Side-chain requirements of a minibinder against an Oribacterium YhcH/YjgK/YiaL family protein

The target was a YhcH/YjgK/YiaL family protein from Oribacterium. Its site comprised strands offering nonpolar side chains and backbone hydrogen bonds, bordered by charged loops.

Target sequence: MVFQNLKNHDKYDLSNERFQAAFQFLKREDLKQLEDGSYPILGEEVFAMVQSFETDMEKNRRFEAHDLYFDIQNLLEGEERIDVIDRSSCELIENPEGKDICFLEPKSAFSQMLLKAGDYLILSPEEAHRPAVAVQKPMPCRKVVVKVKL

Starting 72-residue minibinder: RRRRRRLTIAEARAEVAELRARLEEMKRQGASDEEFFAYLDDYGGDPSAYARLRQRYVRMRLRLARLEEAEQ

A model of the two together, with the target as the first chain:
Amino acid sequence: MVFQNLKNHDKYDLSNERFQAAFQFLKREDLKQLEDGSYPILGEEVFAMVQSFETDMEKNRRFEAHDLYFDIQNLLEGEERIDVIDRSSCELIENPEGKDICFLEPKSAFSQMLLKAGDYLILSPEEAHRPAVAVQKPMPCRKVVVKVKL
Amino acid sequence: RRRRRRLTIAEARAEVAELRARLEEMKRQGASDEEFFAYLDDYGGDPSAYARLRQRYVRMRLRLARLEEAEQ
């Protein structure tokens, strides 16, 4: 499932070389057997992170956004809620130096995306998101996050 | 390359319990789950000792869940 705002429509060109390389990686026969870690796909323009994590209650999770890359978040195991809101509807809380991440607080209602194994979500720099939220109770998960440079 | 014998459910449960106890001890000494989430959000910077152990704990819980599911 892909969630988009109409103002961000032109940022999702799935036919371009970078997105094609990303989805080629996600179609690997051995995807679920990959070890956790970082995987270069196309120089610094496309890379994947394989992560094992546990979901938590929403009060213990923060909204974040990225400036330089799209996220393709693909859940491999477990169930994960990812909350999504237009970045312009957030207040900036923290911007760690030297990292492509900032933390935000929503000022309005946000969408709740419920991911099951196999589902993916594409997020642009214009969308703040709160990942690793429990659907009902905290549970262990695995996912692949592919970063696609703008 | 030689692999270890197959992990039993009892052995997996024991490892999960041991890792949980080690994590709780580190939390009593000042570590927090925020170290783990900051590592996940930080795009593969060097994780703290707590974040490394937390990730190992999660992987063992996933392995245990798979073993229990296969027995059903």
């Amino acid at each position: 499932m892909v969630f988009q705002n109409l103002k961000n429509h032109d940022k999702y060109d799935l036919s371009n070389e970078r997105f094609q390389a990303a989805f080629q990686f996600l179609k690997r026969e051995d995807l679920k057997q990959l070890e956790d870690g970082s995987y270069p796909i196309l120089g610094e323009e496309v890379f994947a992170m394989v992560q094992s994590f546990e979901t938590d209650m929403e009060k213990n999770r923060r909204f974040e956004a990225h400036d330089l890359y799209f996220d393709i978040q693909n859940l491999l195991e477990g169930e994960e809620r990812i909350d999504v809101i237009d970045r312009s509807s957030c207040e900036l809380i923290e911007n760690p130096e030297g990292k492509d991440i900032c933390f935000l607080e929503p000022k309005s209602a946000f969408s709740q995306m419920l991911l099951k194994a196999g589902d993916y979500l594409i997020l642009s720099p214009e969308e703040a998101h709160r990942p690793a939220v429990a659907v009902q109770k905290p549970m262990p998960c695995r996912k692949v996050v592919v970063k696609v440079k703008l | 390359r030689r692999r270890r014998r197959r992990l039993t459910i009892a052995e997996a449960r024991a490892e999960v319990a041991e890792l949980r106890a080690r994590l709780e001890e580190m939390k009593r000494q000042g570590a927090s789950d925020e170290e783990f989430f900051a590592y996940l959000d930080d795009y593969g910077g060097d994780p703290s000792a707590y974040a490394r152990l937390r990730q190992r704990y999660v992987r063992m819980r996933l392995r245990l869940a798979r073993l229990e599911e296969a027995e059903q």

All structures and binding effects described here were computed predictions, not laboratory measurements. Initially, the binder's second helix lay against target Gln51, Phe53 and Arg61, while its third reached target Glu54, Pro140 and Arg142. Each mutant was made from and compared with the best binder so far, termed the template.

The prediction for Ala38Asp was a gain in binding. In helix 2, alanine had made no steady contact, whereas aspartate grazed target Lys99. Charge attraction may have helped, although binder Asp42 lost its salt bridge to that lysine. This mutant became the template.

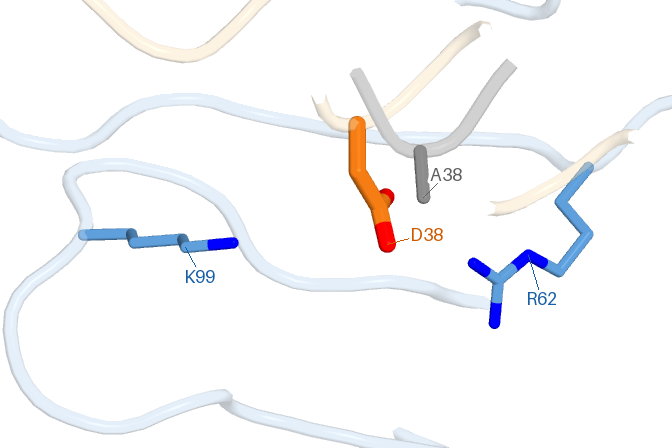
Ala38Asp near target Arg62 and Lys99, with the old side chain gray, the new orange and target residues blue. Throughout, dashed lines are the polar contacts of just the one model drawn; the text counts only contacts that most of the models share.

Phe37Asn + Asp41Ala had essentially no predicted effect. Binder Phe37 had rested against target Arg61 and Ala132, but asparagine only brushed the arginine. Removing the acid near target Glu64 accompanied this loss, and the binder shifted.

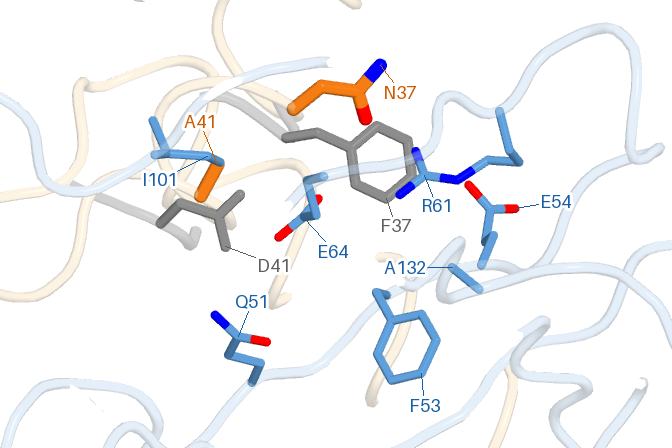
Phe37Asn + Asp41Ala near target Arg61, Glu64, Ile101 and Ala132.

Phe37Asn + Leu40Ile + Gln55Arg roughly matched the template in predicted binding. In a shifted pose, the asparagine hydrogen-bonded to target Arg61, the isoleucine met target Phe53 and Arg61, and the new arginine lay against target Asp36. These contacts may have offset the missing ring.

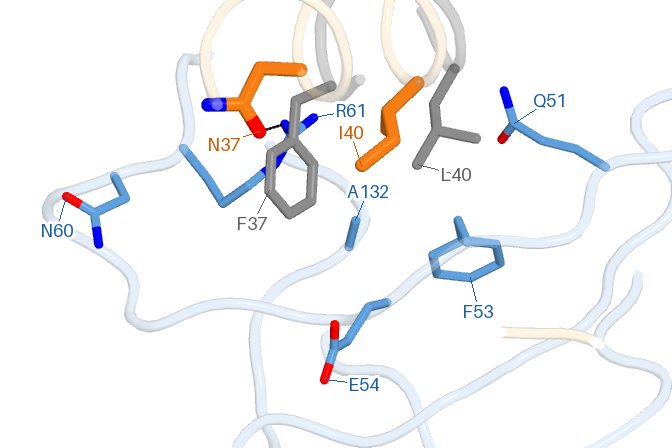
Leu40Ile and Phe37Asn near target Gln51, Phe53 and Arg61.

According to the model, Asp41Ala alone decreased binding. Alanine removed a like charge near target Glu64 but scarcely reached that residue or target Ile101. Relieving the apparent repulsion was thus no benefit, for reasons the contacts left unclear.

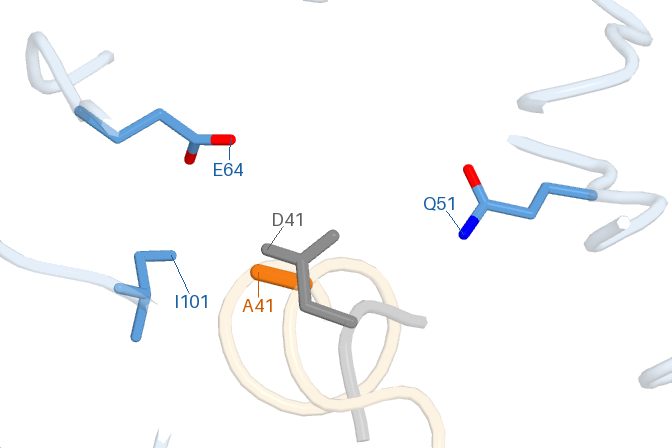
Asp41Ala near target Gln51, Glu64 and Ile101.

With Leu40Val + Tyr43Ser, the binder's predicted hold was weaker. Valine kept the backbone hydrogen bond to target Gln51 but packed against target Phe53 instead, while serine, in the binder's loop, lost tyrosine's contact with target Ser38. The smaller side chains perhaps covered the strands less well.

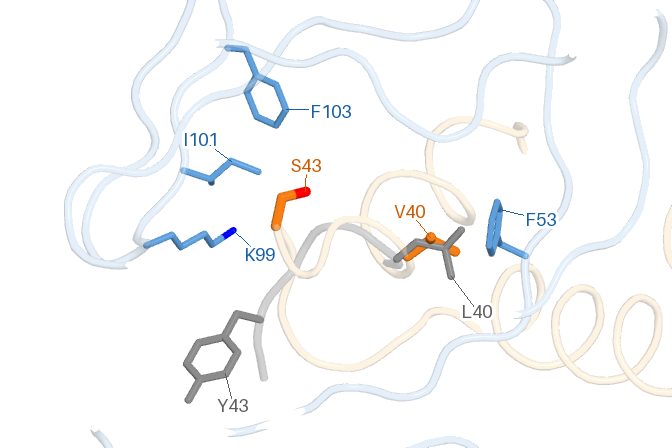
Leu40Val + Tyr43Ser near target Phe53, Lys99 and Ile101.

Lys27Ile + Phe37Asn + Arg54Tyr was predicted to bind far worse. Binder position 27, in helix 1, made no steady contact either way. Tyrosine gained a hydrogen bond to target Glu54, but the pose moved, and the loss of both the phenylalanine's packing and binder Glu34's salt bridge to target Arg62 may have outweighed it.

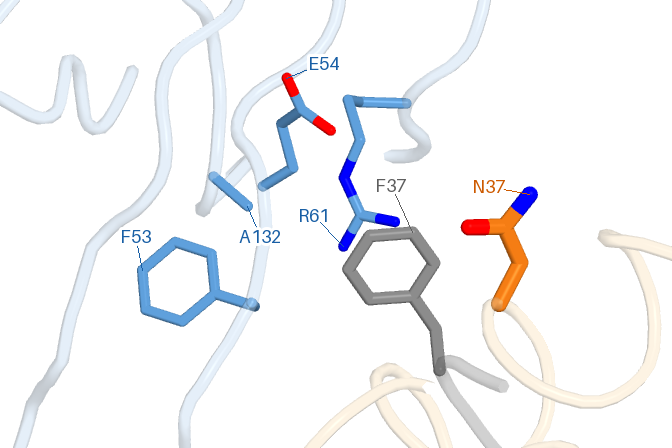
Phe37Asn near target Phe53, Arg61 and Ala132.

The prediction for Leu40Ile + Asp41Ala + Gln55Arg was a large loss. Isoleucine lacked leucine's packing and backbone hydrogen bond to target Gln51, and arginine, like the glutamine before it, only skimmed target Asp36. Asp41Ala, already unfavorable alone, probably contributed.

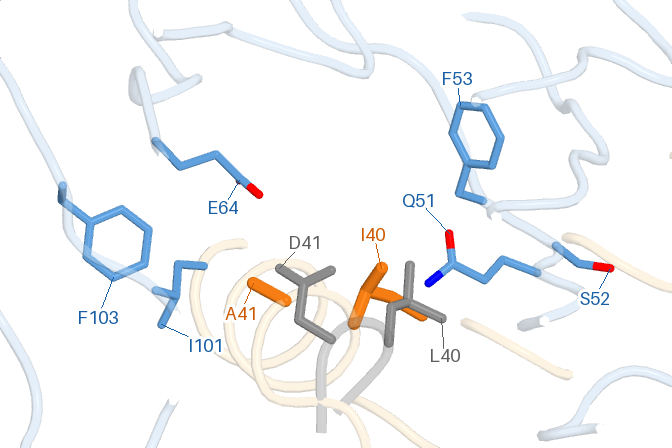
Leu40Ile and Asp41Ala near target Gln51, Ser52, Glu64 and Ile101.

Phe36Val + Phe37Asn + Arg54Tyr was computed to be about neutral. Helix 2 gave up aromatic packing on target Phe53, Arg61 and Ala132. In the altered pose, however, the new tyrosine in helix 3 covered target Phe53 and hydrogen-bonded to the backbone of target Glu54, possibly compensating.

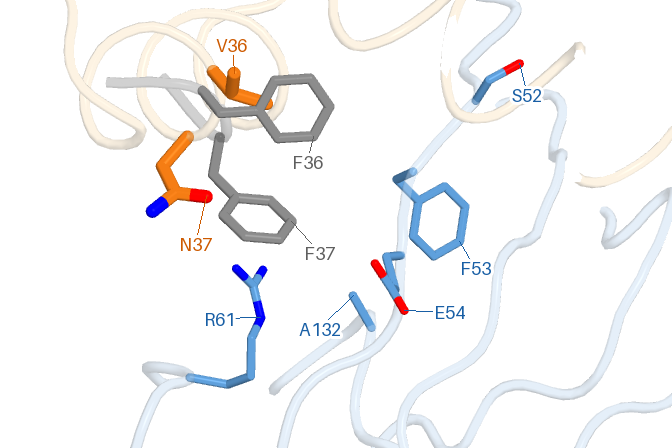
Phe36Val and Phe37Asn near target Phe53, Arg61 and Ala132.

Asp38Pro + Arg61Leu left the template the better predicted binder. Leucine retained binder Arg61's contact with target Pro140 but not its salt bridge to target Glu54. Proline, which grazed target Gln51, removed a charge and may have disturbed helix 2, where binder Phe36 left target Phe53.

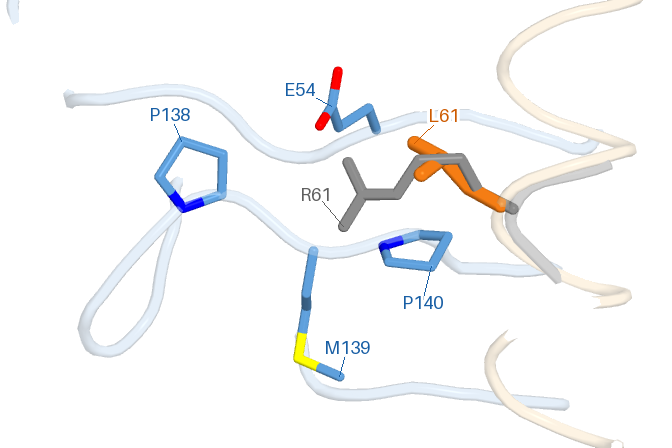
Arg61Leu near target Glu54, Pro138 and Pro140.

In the model, Val58Tyr + Leu62Asn decreased binding. Tyrosine kept valine's contacts with target Ser52 and Phe53 and added a hydrogen bond to the target Glu54 backbone. Asparagine bonded to target Ser52 but lost leucine's packing against target Pro140 and Cys141, suggesting that polar contacts did not repay lost nonpolar burial.

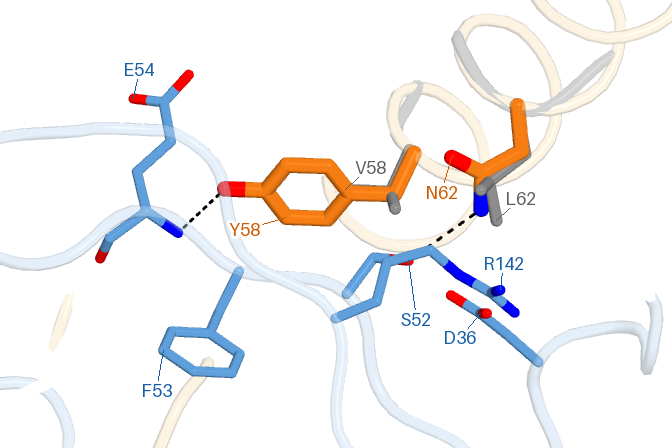
Val58Tyr + Leu62Asn near target Ser52, Phe53, Glu54 and Arg142.

With Leu40Phe + Asp41Phe + Tyr43Ser, the computed hold was much weaker. Both rings reached target Met49, the second only faintly, and serine replaced packing on target Ser38 with a hydrogen bond. The backbone bond to target Gln51 disappeared, perhaps because the bulkier residues seated poorly.

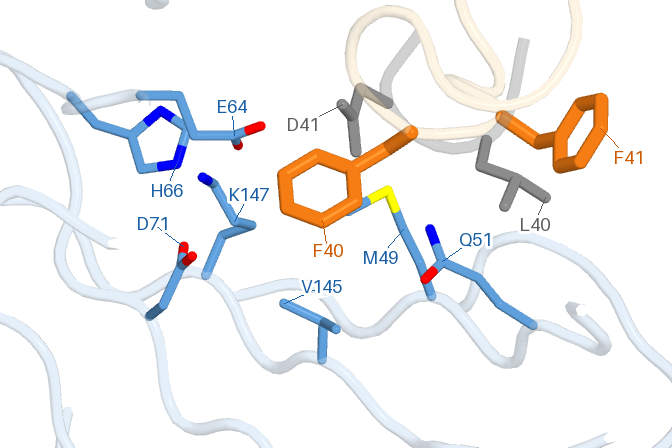
Leu40Phe and Asp41Phe near target Met49, Gln51 and Glu64.

Asp33Asn was expected from the model to bind worse. The amide removed a like charge near target Asp56 but found no steady partner, and the binder moved. As at binder position 41, neutralizing an apparently repulsive acid was costly, with no clear explanation in the contacts.

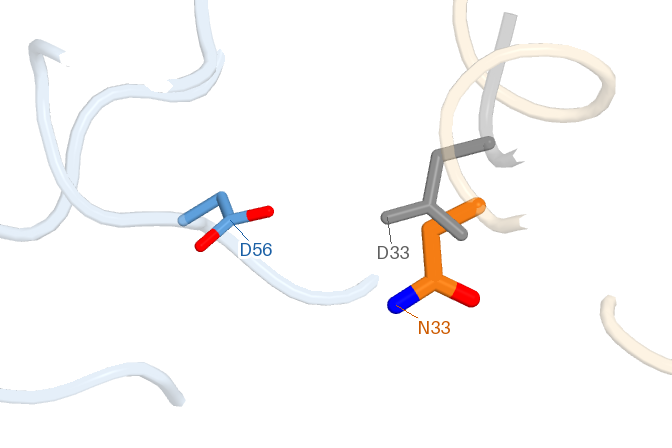
Asp33Asn near target Asp56.

The prediction for Phe37Gln + Arg59Glu + Leu62Arg was a large loss, and the binder could not be placed reliably. The mutations removed two nonpolar packing residues and a salt bridge to target Asp36. In the old pose, glutamate would have faced that acid and arginine would have faced target Arg142, making repulsion plausible.

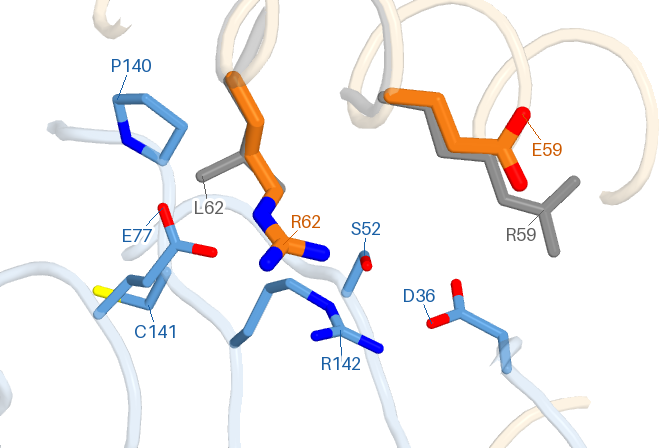
Arg59Glu and Leu62Arg, overlaid on the template's pose, near target Asp36, Pro140 and Arg142.

Glu11Asp + Arg54Tyr was computed to be favorable. Binder Arg54 had only brushed target Glu54, whereas tyrosine hydrogen-bonded to its backbone. Binder Phe37 also gained target Phe53, although binder Leu40 lost its backbone bond to target Gln51. Binder position 11 made no steady contact, but neither mutation was tested alone. Both were carried into the template.

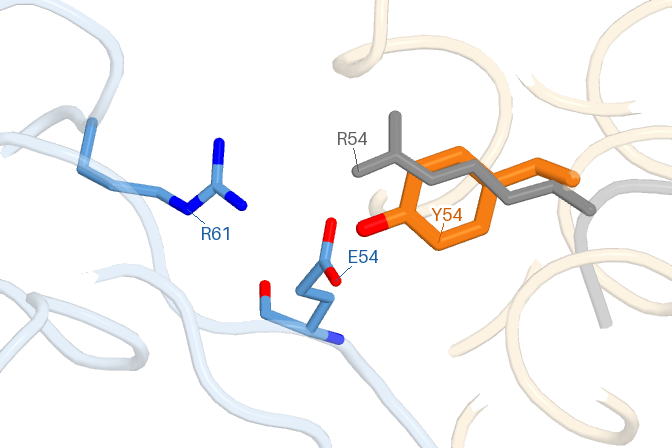
Arg54Tyr near target Glu54 and Arg61.

Met26His + Leu40Ile + Gln55Arg outperformed that template in predicted binding and replaced it. Isoleucine kept the packing against target Gln51 and restored the backbone hydrogen bond, while binder positions 26 and 55 had no steady contact before or after. The restored bond may have helped, but Leu40Ile + Gln55Arg had also appeared in neutral and much poorer mutants, so any benefit seemed to depend on context.

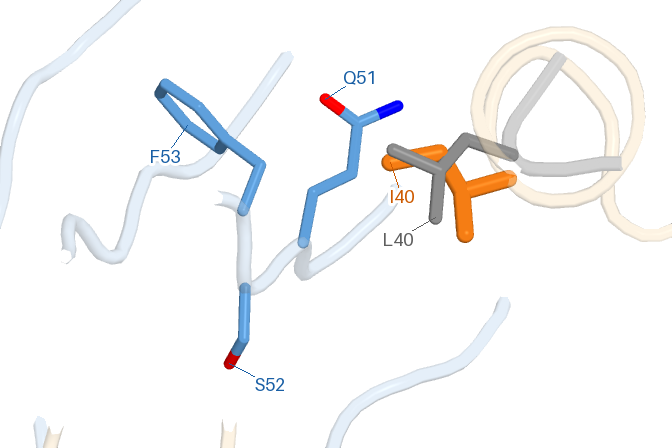
Leu40Ile near target Gln51, Ser52 and Phe53.

With Phe37Asp + Asp41Glu + Tyr43Phe, the modelled hold was far weaker. Aspartate traded packing on target Phe53, Arg61 and Ala132 for a salt bridge to target Arg62, which binder Glu34 lost. The new glutamate remained near target Glu64. Phenylalanine, lacking tyrosine's hydroxyl, lost the hydrogen bond to the target Val50 backbone. Any of these changes could have contributed.

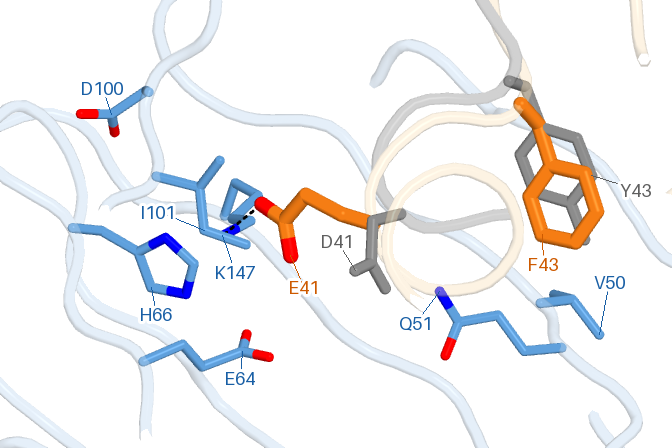
Asp41Glu and Tyr43Phe near target Val50, Gln51, Glu64 and Ile101.

Phe37Lys + Arg61Phe was predicted to bind far worse, and no dependable complex emerged. Judging from the template, lysine would have put positive charge beside target Arg61, while phenylalanine could not reproduce binder Arg61's salt bridge to target Glu54.

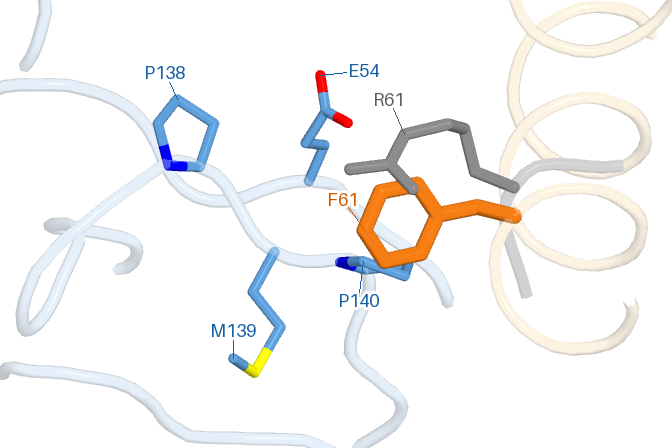
Arg61Phe, overlaid on the template's pose, near target Glu54, Pro138 and Pro140.

The best design overall carried Glu11Asp + Met26His + Ala38Asp + Leu40Ile + Arg54Tyr + Gln55Arg. It was predicted to bind far better than the starting design, through a confidently modelled interface.

Final sequence: RRRRRRLTIADARAEVAELRARLEEHKRQGASDEEFFDYIDDYGGDPSAYARLYRRYVRMRLRLARLEEAEQ

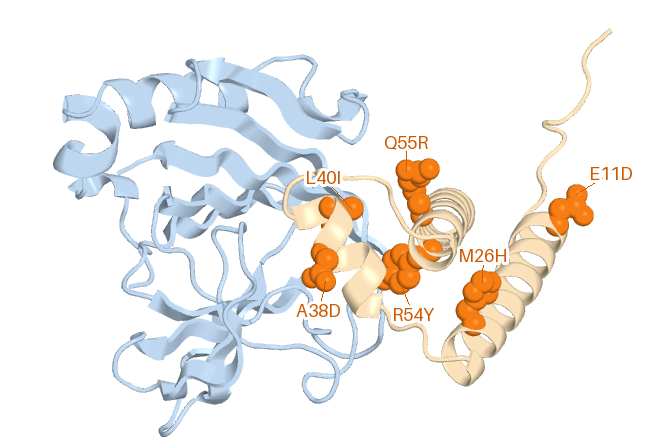
The final complex, with the target pale blue, the binder pale orange and side chains differing from the start as orange spheres.

Taken together, the predictions favored nonpolar packing and backbone hydrogen bonds along the target's strands, edged by salt bridges. In helix 2, this meant aromatic binder residues 36 and 37 over target Phe53, isoleucine or leucine at 40 against target Gln51, and acids at 34 and 38 facing target Arg62. Binder tyrosines at 43 and 54 suited the backbone of target Val50 and Glu54, respectively. In helix 3, the favored design kept aliphatic residues at 58 and 62 against target Phe53 and Pro140, and arginines at 61 and 66 paired with target Glu54 and Glu77.

The predictions disfavored neutralizing binder Asp33 or Asp41, despite their acidic neighbors on the target. Less certainly, since these mutations came only in combinations, they also argued against a charge at binder position 37, rings at 40 and 41, replacing the binder's Tyr43 or Arg61, and a polar residue in place of its Leu62.